# Designing a minibinder against SpoIIAA-like from Microbulbifer

The target is the SpoIIAA-like protein from Microbulbifer.

Target sequence: MKYKITWEKKLVCVDYFGEVTNKDIETAHFELNGDDRFYACDYLILNASECDLSAVSVPGLFRVIGTDLGATRTNQTLKVAMVTTSSINIERIKEYIERNRALNTPWEFKMLPSVEEAKKWFGV

Starting minibinder: SEEEVREEIDRIIEESKDDPPEDLGMKLLEYMKRIVDAGGPGTADYIQIVYNAVAEVASEAENQ

Here is the predicted structure of the unmutated complex.
Amino acid sequence: MKYKITWEKKLVCVDYFGEVTNKDIETAHFELNGDDRFYACDYLILNASECDLSAVSVPGLFRVIGTDLGATRTNQTLKVAMVTTSSINIERIKEYIERNRALNTPWEFKMLPSVEEAKKWFGV
Amino acid sequence: SEEEVREEIDRIIEESKDDPPEDLGMKLLEYMKRIVDAGGPGTADYIQIVYNAVAEVASEAENQ
Repeated sequence: MKYKITWEKKLVCVDYFGEVTNKDIETAHFELNGDDRFYACDYLILNASECDLSAVSVPGLFRVIGTDLGATRTNQTLKVAMVTTSSINIERIKEYIERNRALNTPWEFKMLPSVEEAKKWFGV
Repeated sequence: SEEEVREEIDRIIEESKDDPPEDLGMKLLEYMKRIVDAGGPGTADYIQIVYNAVAEVASEAENQ
């Protein structure tokens, strides 16, 4: 299993593991966005601290960003923390963030070094 | 309408045929964003149509 989704009342966390592809991320985002609990979440953690994103490509990110645009129809207030310290993962996540910002997606995005820092940013 | 969405996709693709795939992908996503922002009945169907076009562009670019 390349990812695990853990649901709390206002927070959902996706933990990624191992060599993660664009397909794995797309699959995780479809599962996340299709869950009835998604509309009530204020906070999303995308935890890449235990995974390798080197196989993730920029064209493949368009699929993921497309799923997010669809998801904004049911949740427009999400704060998204992407957790990593790896330079390769940072590079890939920067592309994701920059393209979402260029599209004026309503969600807030931050790259942070740990889940602890993410929760501090959320105020939880 | 769905026909209008498919025509706009075709227009975007034609305008971008000499551009890098990343630019085409972004233009399609920008169109999807406009559909989301406009809202209304049928939005989910229109988004799916544009998403399929984005997915096709991404797949073609990954094979290069």

Every structure and binding outcome here comes from prediction, with no measurement behind it.

## The face around the target's Gly66 and Leu69

The first trial, M32R, is computed to be highly unfavorable against the starting design, which serves as the reference. Met32, in the binder's second helix, lies against the target's Gly66 and Leu69. With arginine there, the complex can no longer be modelled reliably. Glycine leaves the target's backbone exposed and leucine offers only hydrocarbon, so a charge probably finds little to compensate for the water it sheds.

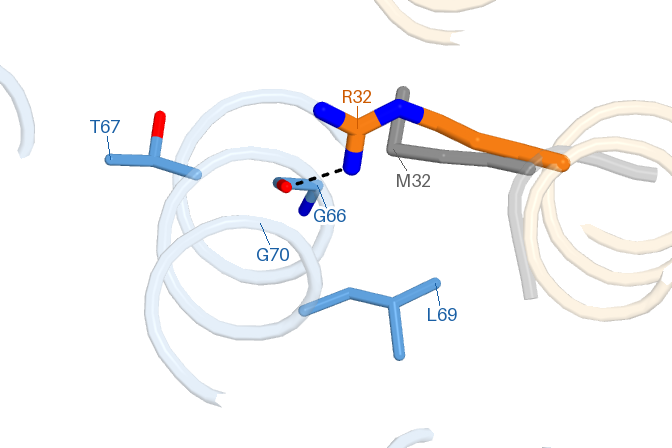
M32R beside the target's Gly66, Thr67, Leu69 and Gly70, with the old side chain in gray, the new one in orange and target residues in blue. Throughout, dashed lines are the polar contacts of just the one model drawn; a bond that most other predictions lack is treated as absent in the text.

With G25I and Y51E together, computed binding goes down steeply. In the binder's second helix, Ile25 reaches the target's Pro59 and Phe62, where glycine only grazed Phe62. In the third helix, Tyr51 had hydrogen-bonded to the target's Glu26 and rested against its Phe30, Arg63, Gly66 and Thr67; glutamate merely brushes the last two. Nearby binder residues also shift or lose contacts. Trading a broad ring for a charge is a plausible cause, but the trial cannot separate the substitutions.

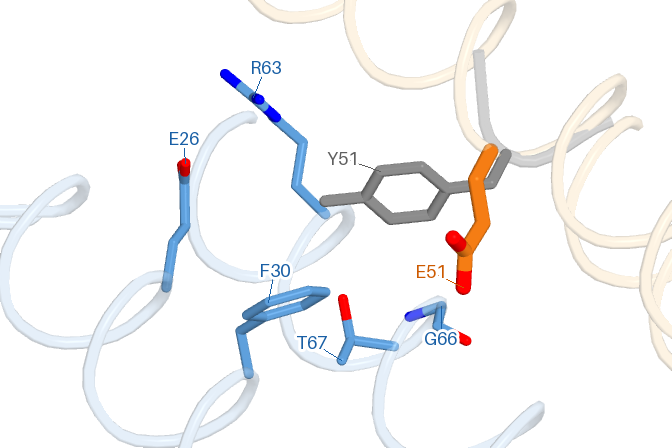
Y51E with the target's Glu26, Phe30, Arg63, Gly66 and Thr67.

The pair L29F and E30I is predicted to be very harmful. In the reference, the binder's Leu29 nestles among the target's Phe62, Ile65, Leu69 and Leu103, with Glu30 alongside Leu103. The variant has no dependable bound structure to inspect. Both new side chains are hydrophobic, like this patch, so shape may be the difficulty: a rigid ring need not fit where leucine does.

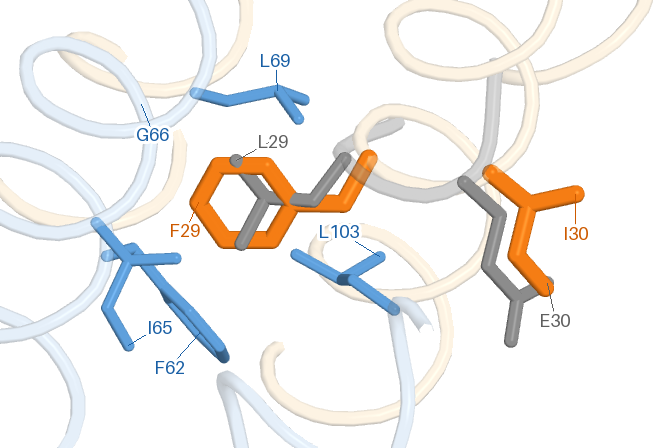
L29F and E30I with the target's Phe62, Ile65, Gly66, Leu69 and Leu103.

## The target's Arg73 and the interface margins

V36T makes the modelled interaction weaker. Valine and threonine at this second-helix position both lean on the target's Arg73, so the contacts do not explain the loss. Threonine swaps a methyl for a hydroxyl, which may be less suited to a partly covered site.

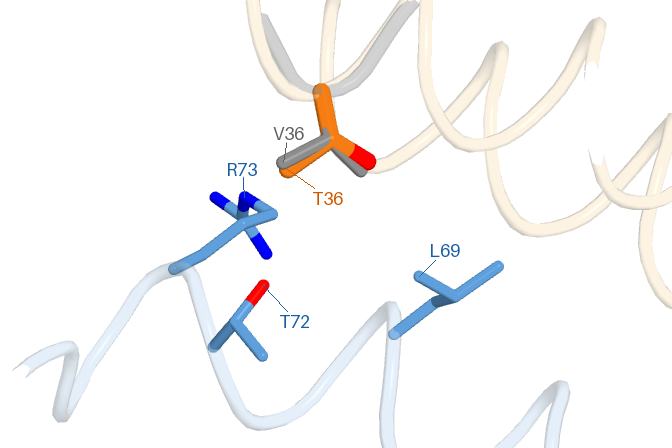
V36T near the target's Leu69, Thr72 and Arg73.

P21A is predicted to be harmless, with no clear gain, and is not kept. At the start of the binder's second helix, proline and alanine alike only skim the target's Phe62, leaving little interaction to change.

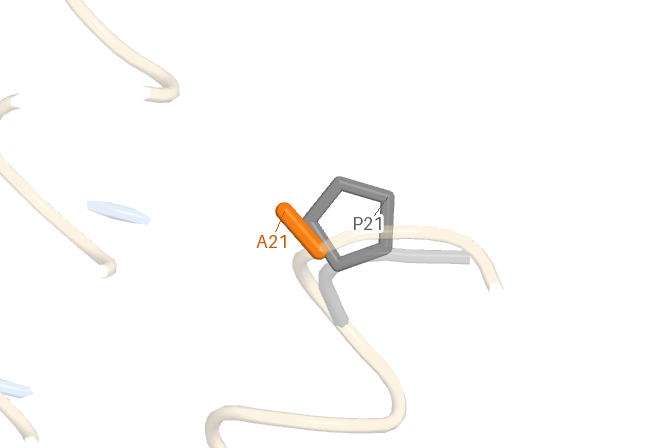
P21A, with no target residue close enough to be drawn.

I47E is inferior by the score. Ile47, in the binder's third helix, rests against the target's Arg73. Glutamate forms a salt bridge with that arginine, and the binder's Thr43 exchanges its packing there for a hydrogen bond. These look like gains, but charged groups pay to leave water, and the new pairing probably fails to make up for isoleucine's nonpolar surface.

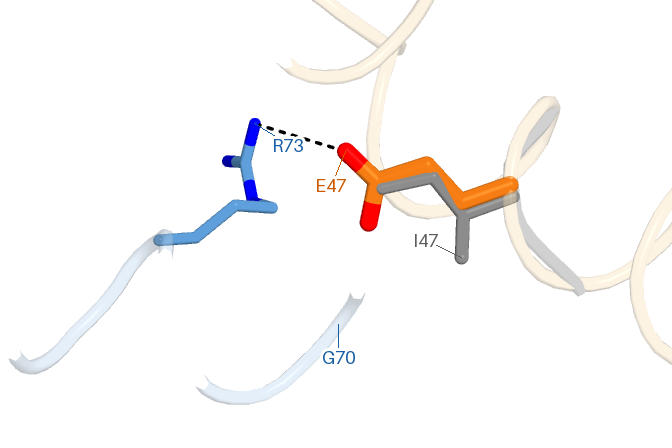
I47E with the target's Gly70 and Arg73.

## The target helix from Pro59 to Gly70

The next trial combines E22L and Y51Q, and the modelled interaction gets stronger. The binder's Glu22 touched the target's Phe62; leucine covers Pro59 as well, a natural match for two nonpolar rings. Gln51 gives up most of tyrosine's contacts, but stays against the target's Gly66 and hydrogen-bonds to the backbone of Arg63. Elsewhere, the binder's Ile47 meets Gly70 and its Glu62 meets Pro59, while its Ser59 loses a hydrogen bond to Arg63.

Neither substitution can be credited alone, although the tyrosine is evidently replaceable in this setting. Both are carried forward as the new reference.

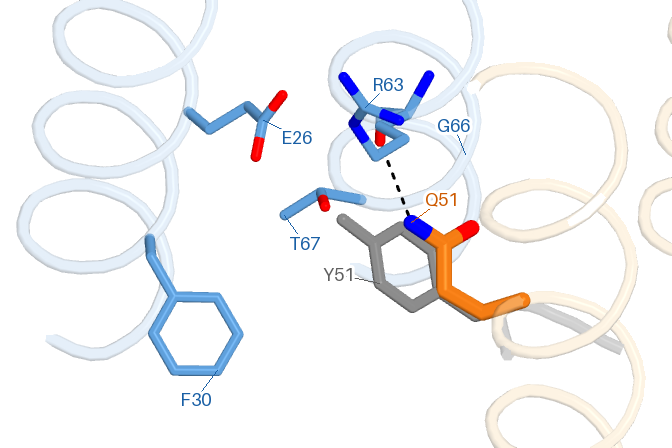
Y51Q with the target's Glu26, Phe30, Arg63, Gly66 and Thr67.

Tried on this reference, M32R sends computed binding sharply down. This time there is a structure to read. Arginine stays against the target's Gly66 and hydrogen-bonds to its backbone, but abandons methionine's contact with Leu69. The binder's Leu29 also leaves Leu69, and its Ile47 leaves Gly70, though its Ser59 regains the bond to Arg63. The polar gains seem a poor exchange for the lost packing.

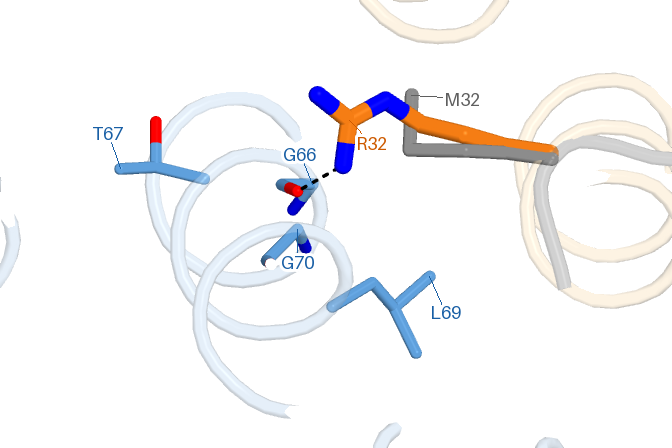
M32R with the target's Gly66, Thr67, Leu69 and Gly70.

L22G with L29F is computed to be strongly unfavorable, and the binder's placement becomes uncertain. Glycine removes the side chain covering the target's Pro59 and Phe62 and tends to loosen a helix. Phenylalanine again replaces the leucine lodged among the target's Phe62, Ile65, Leu69 and Leu103. Both variants containing L29F fare badly, which casts suspicion on it, but each carries another substitution.

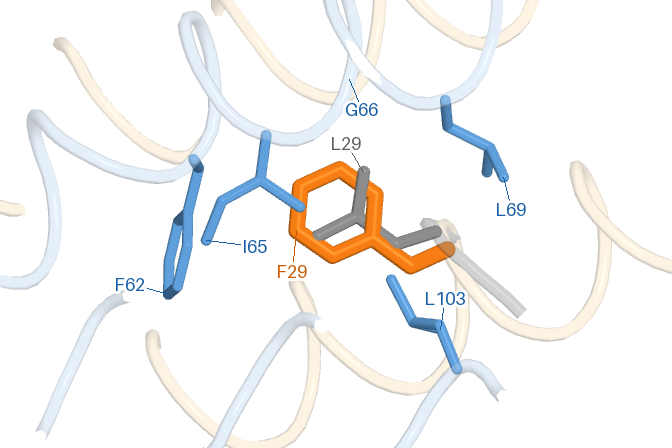
L29F with the target's Phe62, Ile65, Gly66, Leu69 and Leu103.

## Around the target's Leu103 and Phe62

E30R leaves computed binding about where it was, and the reference stays. Arginine lies against the target's Leu103 just as the binder's glutamate did. Since reversing the charge matters so little, the contact probably uses the side chain's hydrocarbon stem while its tip remains in water.

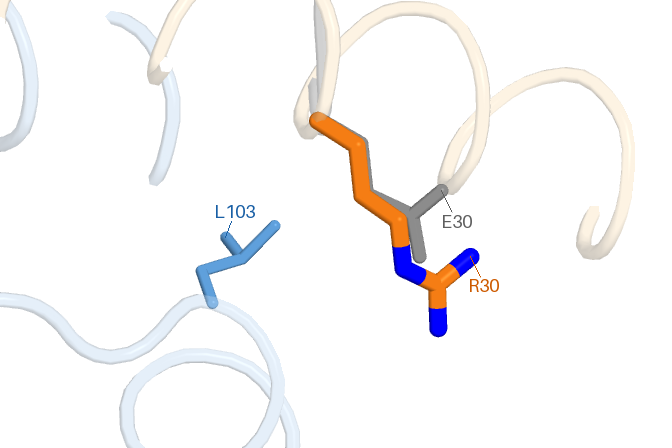
E30R beside the target's Leu103.

With G25L, computed binding goes up. The binder's Gly25 hardly reaches the target's Phe62, whereas leucine settles against both Pro59 and Phe62; the binder's Glu62 also fits more closely against the target's Ser57. Leucine likely fills vacant space over a hydrophobic patch, and it favors a helix more than glycine does. Isoleucine reached the same residues earlier, which hints that Y51E caused that loss, although the side chain and background differ. G25L joins the reference.

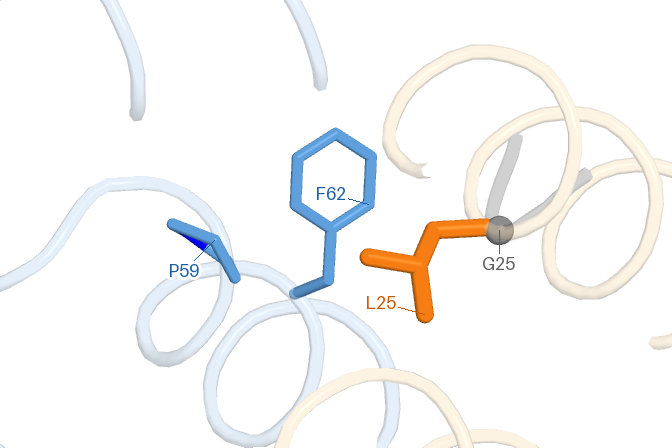
G25L with the target's Pro59 and Phe62.

M32F and A55S together are predicted to be neutral and are not retained. The binder's Phe32 keeps methionine's contacts with the target's Gly66 and Leu69 and extends to Gly70, which the binder's Ile47 now leaves. Ser55, in the third helix, sits against the target's Arg63 as alanine did. Despite added contacts from the binder's Val36 and Ser59, there is no net gain. Position 32 appears to accept another nonpolar side chain, at least in this pairing.

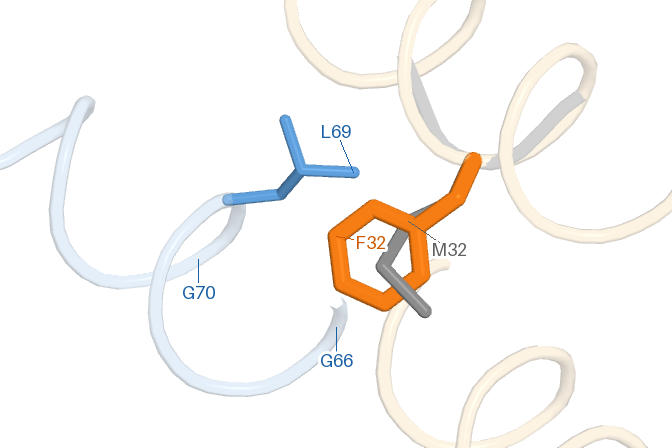
M32F with the target's Gly66, Leu69 and Gly70.

## The target's Ser57, Arg63 and their surroundings

The combination of L22F and E62S is computed to be unfavorable. The binder's Phe22 touches the same target residues as leucine does in the current reference, Val58, Pro59 and Phe62, but neighboring Leu25 loses Pro59. Near the binder's C-terminus, Ser62 preserves a hydrogen bond to the target's Ser57 while giving up glutamate's packing against Ser57 and Pro59 and its salt bridge with Arg63. Crowding by the ring, the missing charge, or both could be responsible.

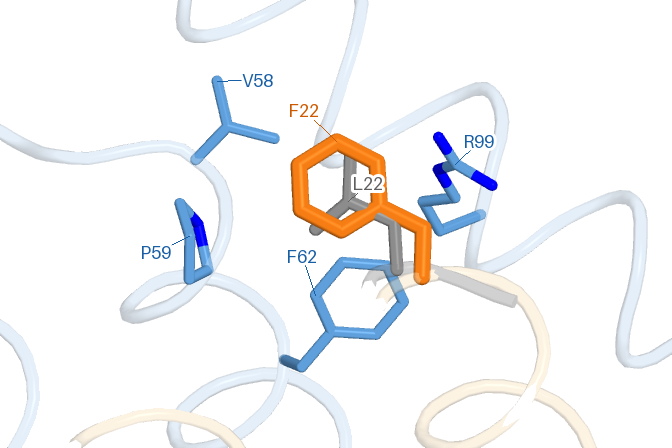
L22F with the target's Val58, Pro59, Phe62 and Arg99.

After V54I, the modelled interaction is essentially unchanged, so valine stays. Either side chain reaches from the binder's third helix to the target's Phe62, while contact with the target's Leu69 passes from the binder's Leu29 to its Lys33. There seems to be room for the extra carbon, but no reward for it.

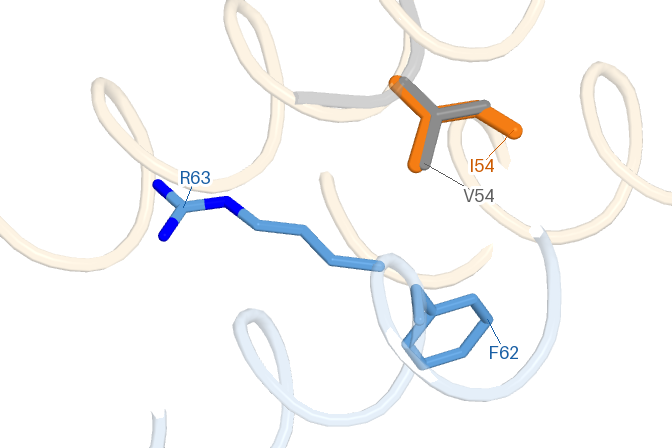
V54I with the target's Phe62 and Arg63.

S59R is level with the reference by the score and is set aside. The binder's Ser59 now makes only glancing contact with the target's Arg63, and arginine finds no consistent partner. It presumably points into solvent, avoiding the like charge.

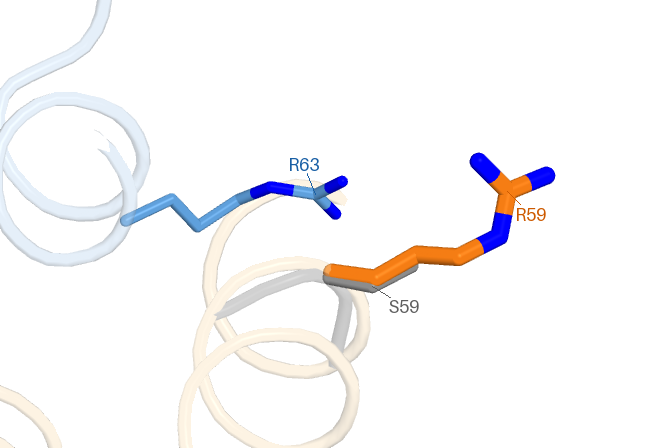
S59R near the target's Arg63.

When I47F is paired with E62K, the modelled interaction gets weaker. The binder's Phe47 broadens isoleucine's contact with the target's Gly70 to include Gly66 and Leu69. Lys62 still touches the target's Ser57, but loses the hydrogen bond to it, the contact with Pro59 and the salt bridge with Arg63. Both variants that replace Glu62 lose ground, suggesting that the acid matters, though neither isolates it.

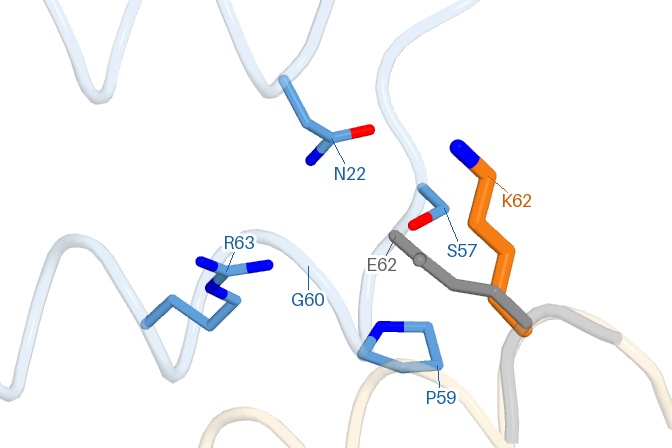
E62K with the target's Asn22, Ser57, Pro59, Gly60 and Arg63.

M32N is far inferior by the score. Where the binder's methionine covered the target's Gly66 and Leu69, the shorter asparagine only brushes Leu69 and Leu103, and the binder's Ile47 loses Gly70. Asparagine is uncharged, so charge cannot be the whole problem at position 32. Lost nonpolar coverage would account for both asparagine and arginine, and fits the tolerance of phenylalanine.

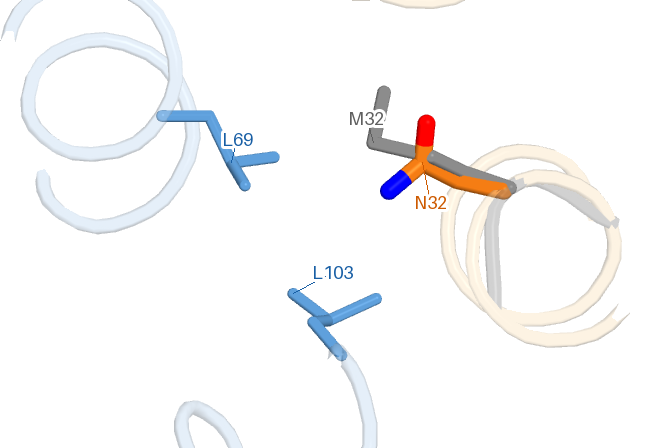
M32N near the target's Leu69 and Leu103, with the old binder superposed on the new pose.

## The interface as a whole

The best design overall carries E22L, G25L and Y51Q. Its modelled interaction is stronger than that of the starting design, and its interface is predicted with confidence.

Final minibinder: SEEEVREEIDRIIEESKDDPPLDLLMKLLEYMKRIVDAGGPGTADYIQIVQNAVAEVASEAENQ

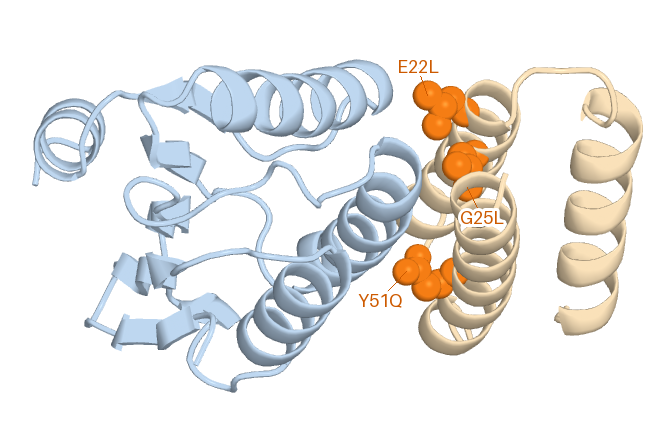
The whole final complex, with the target in pale blue, the binder in pale orange and the side chains that differ from the start as orange spheres.

The predictions favor continuous nonpolar coverage from the binder's second helix. Leu22 and Leu25 cover the target's Pro59 and Phe62, with Leu25 the only gain traced to a single substitution. The binder's Met26 and Leu29 continue toward the target's Leu103, and its Met32 lies over Gly66 and Leu69. Position 32 appears to need a sizable hydrophobic side chain, while leucine remains the safer choice at 22 and 29.

Along the binder's third helix, the favored arrangement has isoleucine at 47, valine or isoleucine at 54, and small residues at 55, 58 and 61. Polar groups serve where they have specific partners: Gln51 bonds to the target's Arg63 backbone and Thr67, and Glu62 engages its Ser57 and Arg63. Binder positions 21, 30 and 59 tolerate the substitutions tried.

The predictions argue against polar or charged replacements at binder positions 32, 36 and 47, even when these add a hydrogen bond or salt bridge. Less certainly, since they come only in pairs, they also argue against phenylalanine at 29, glutamate at 51 and removing the acid at 62.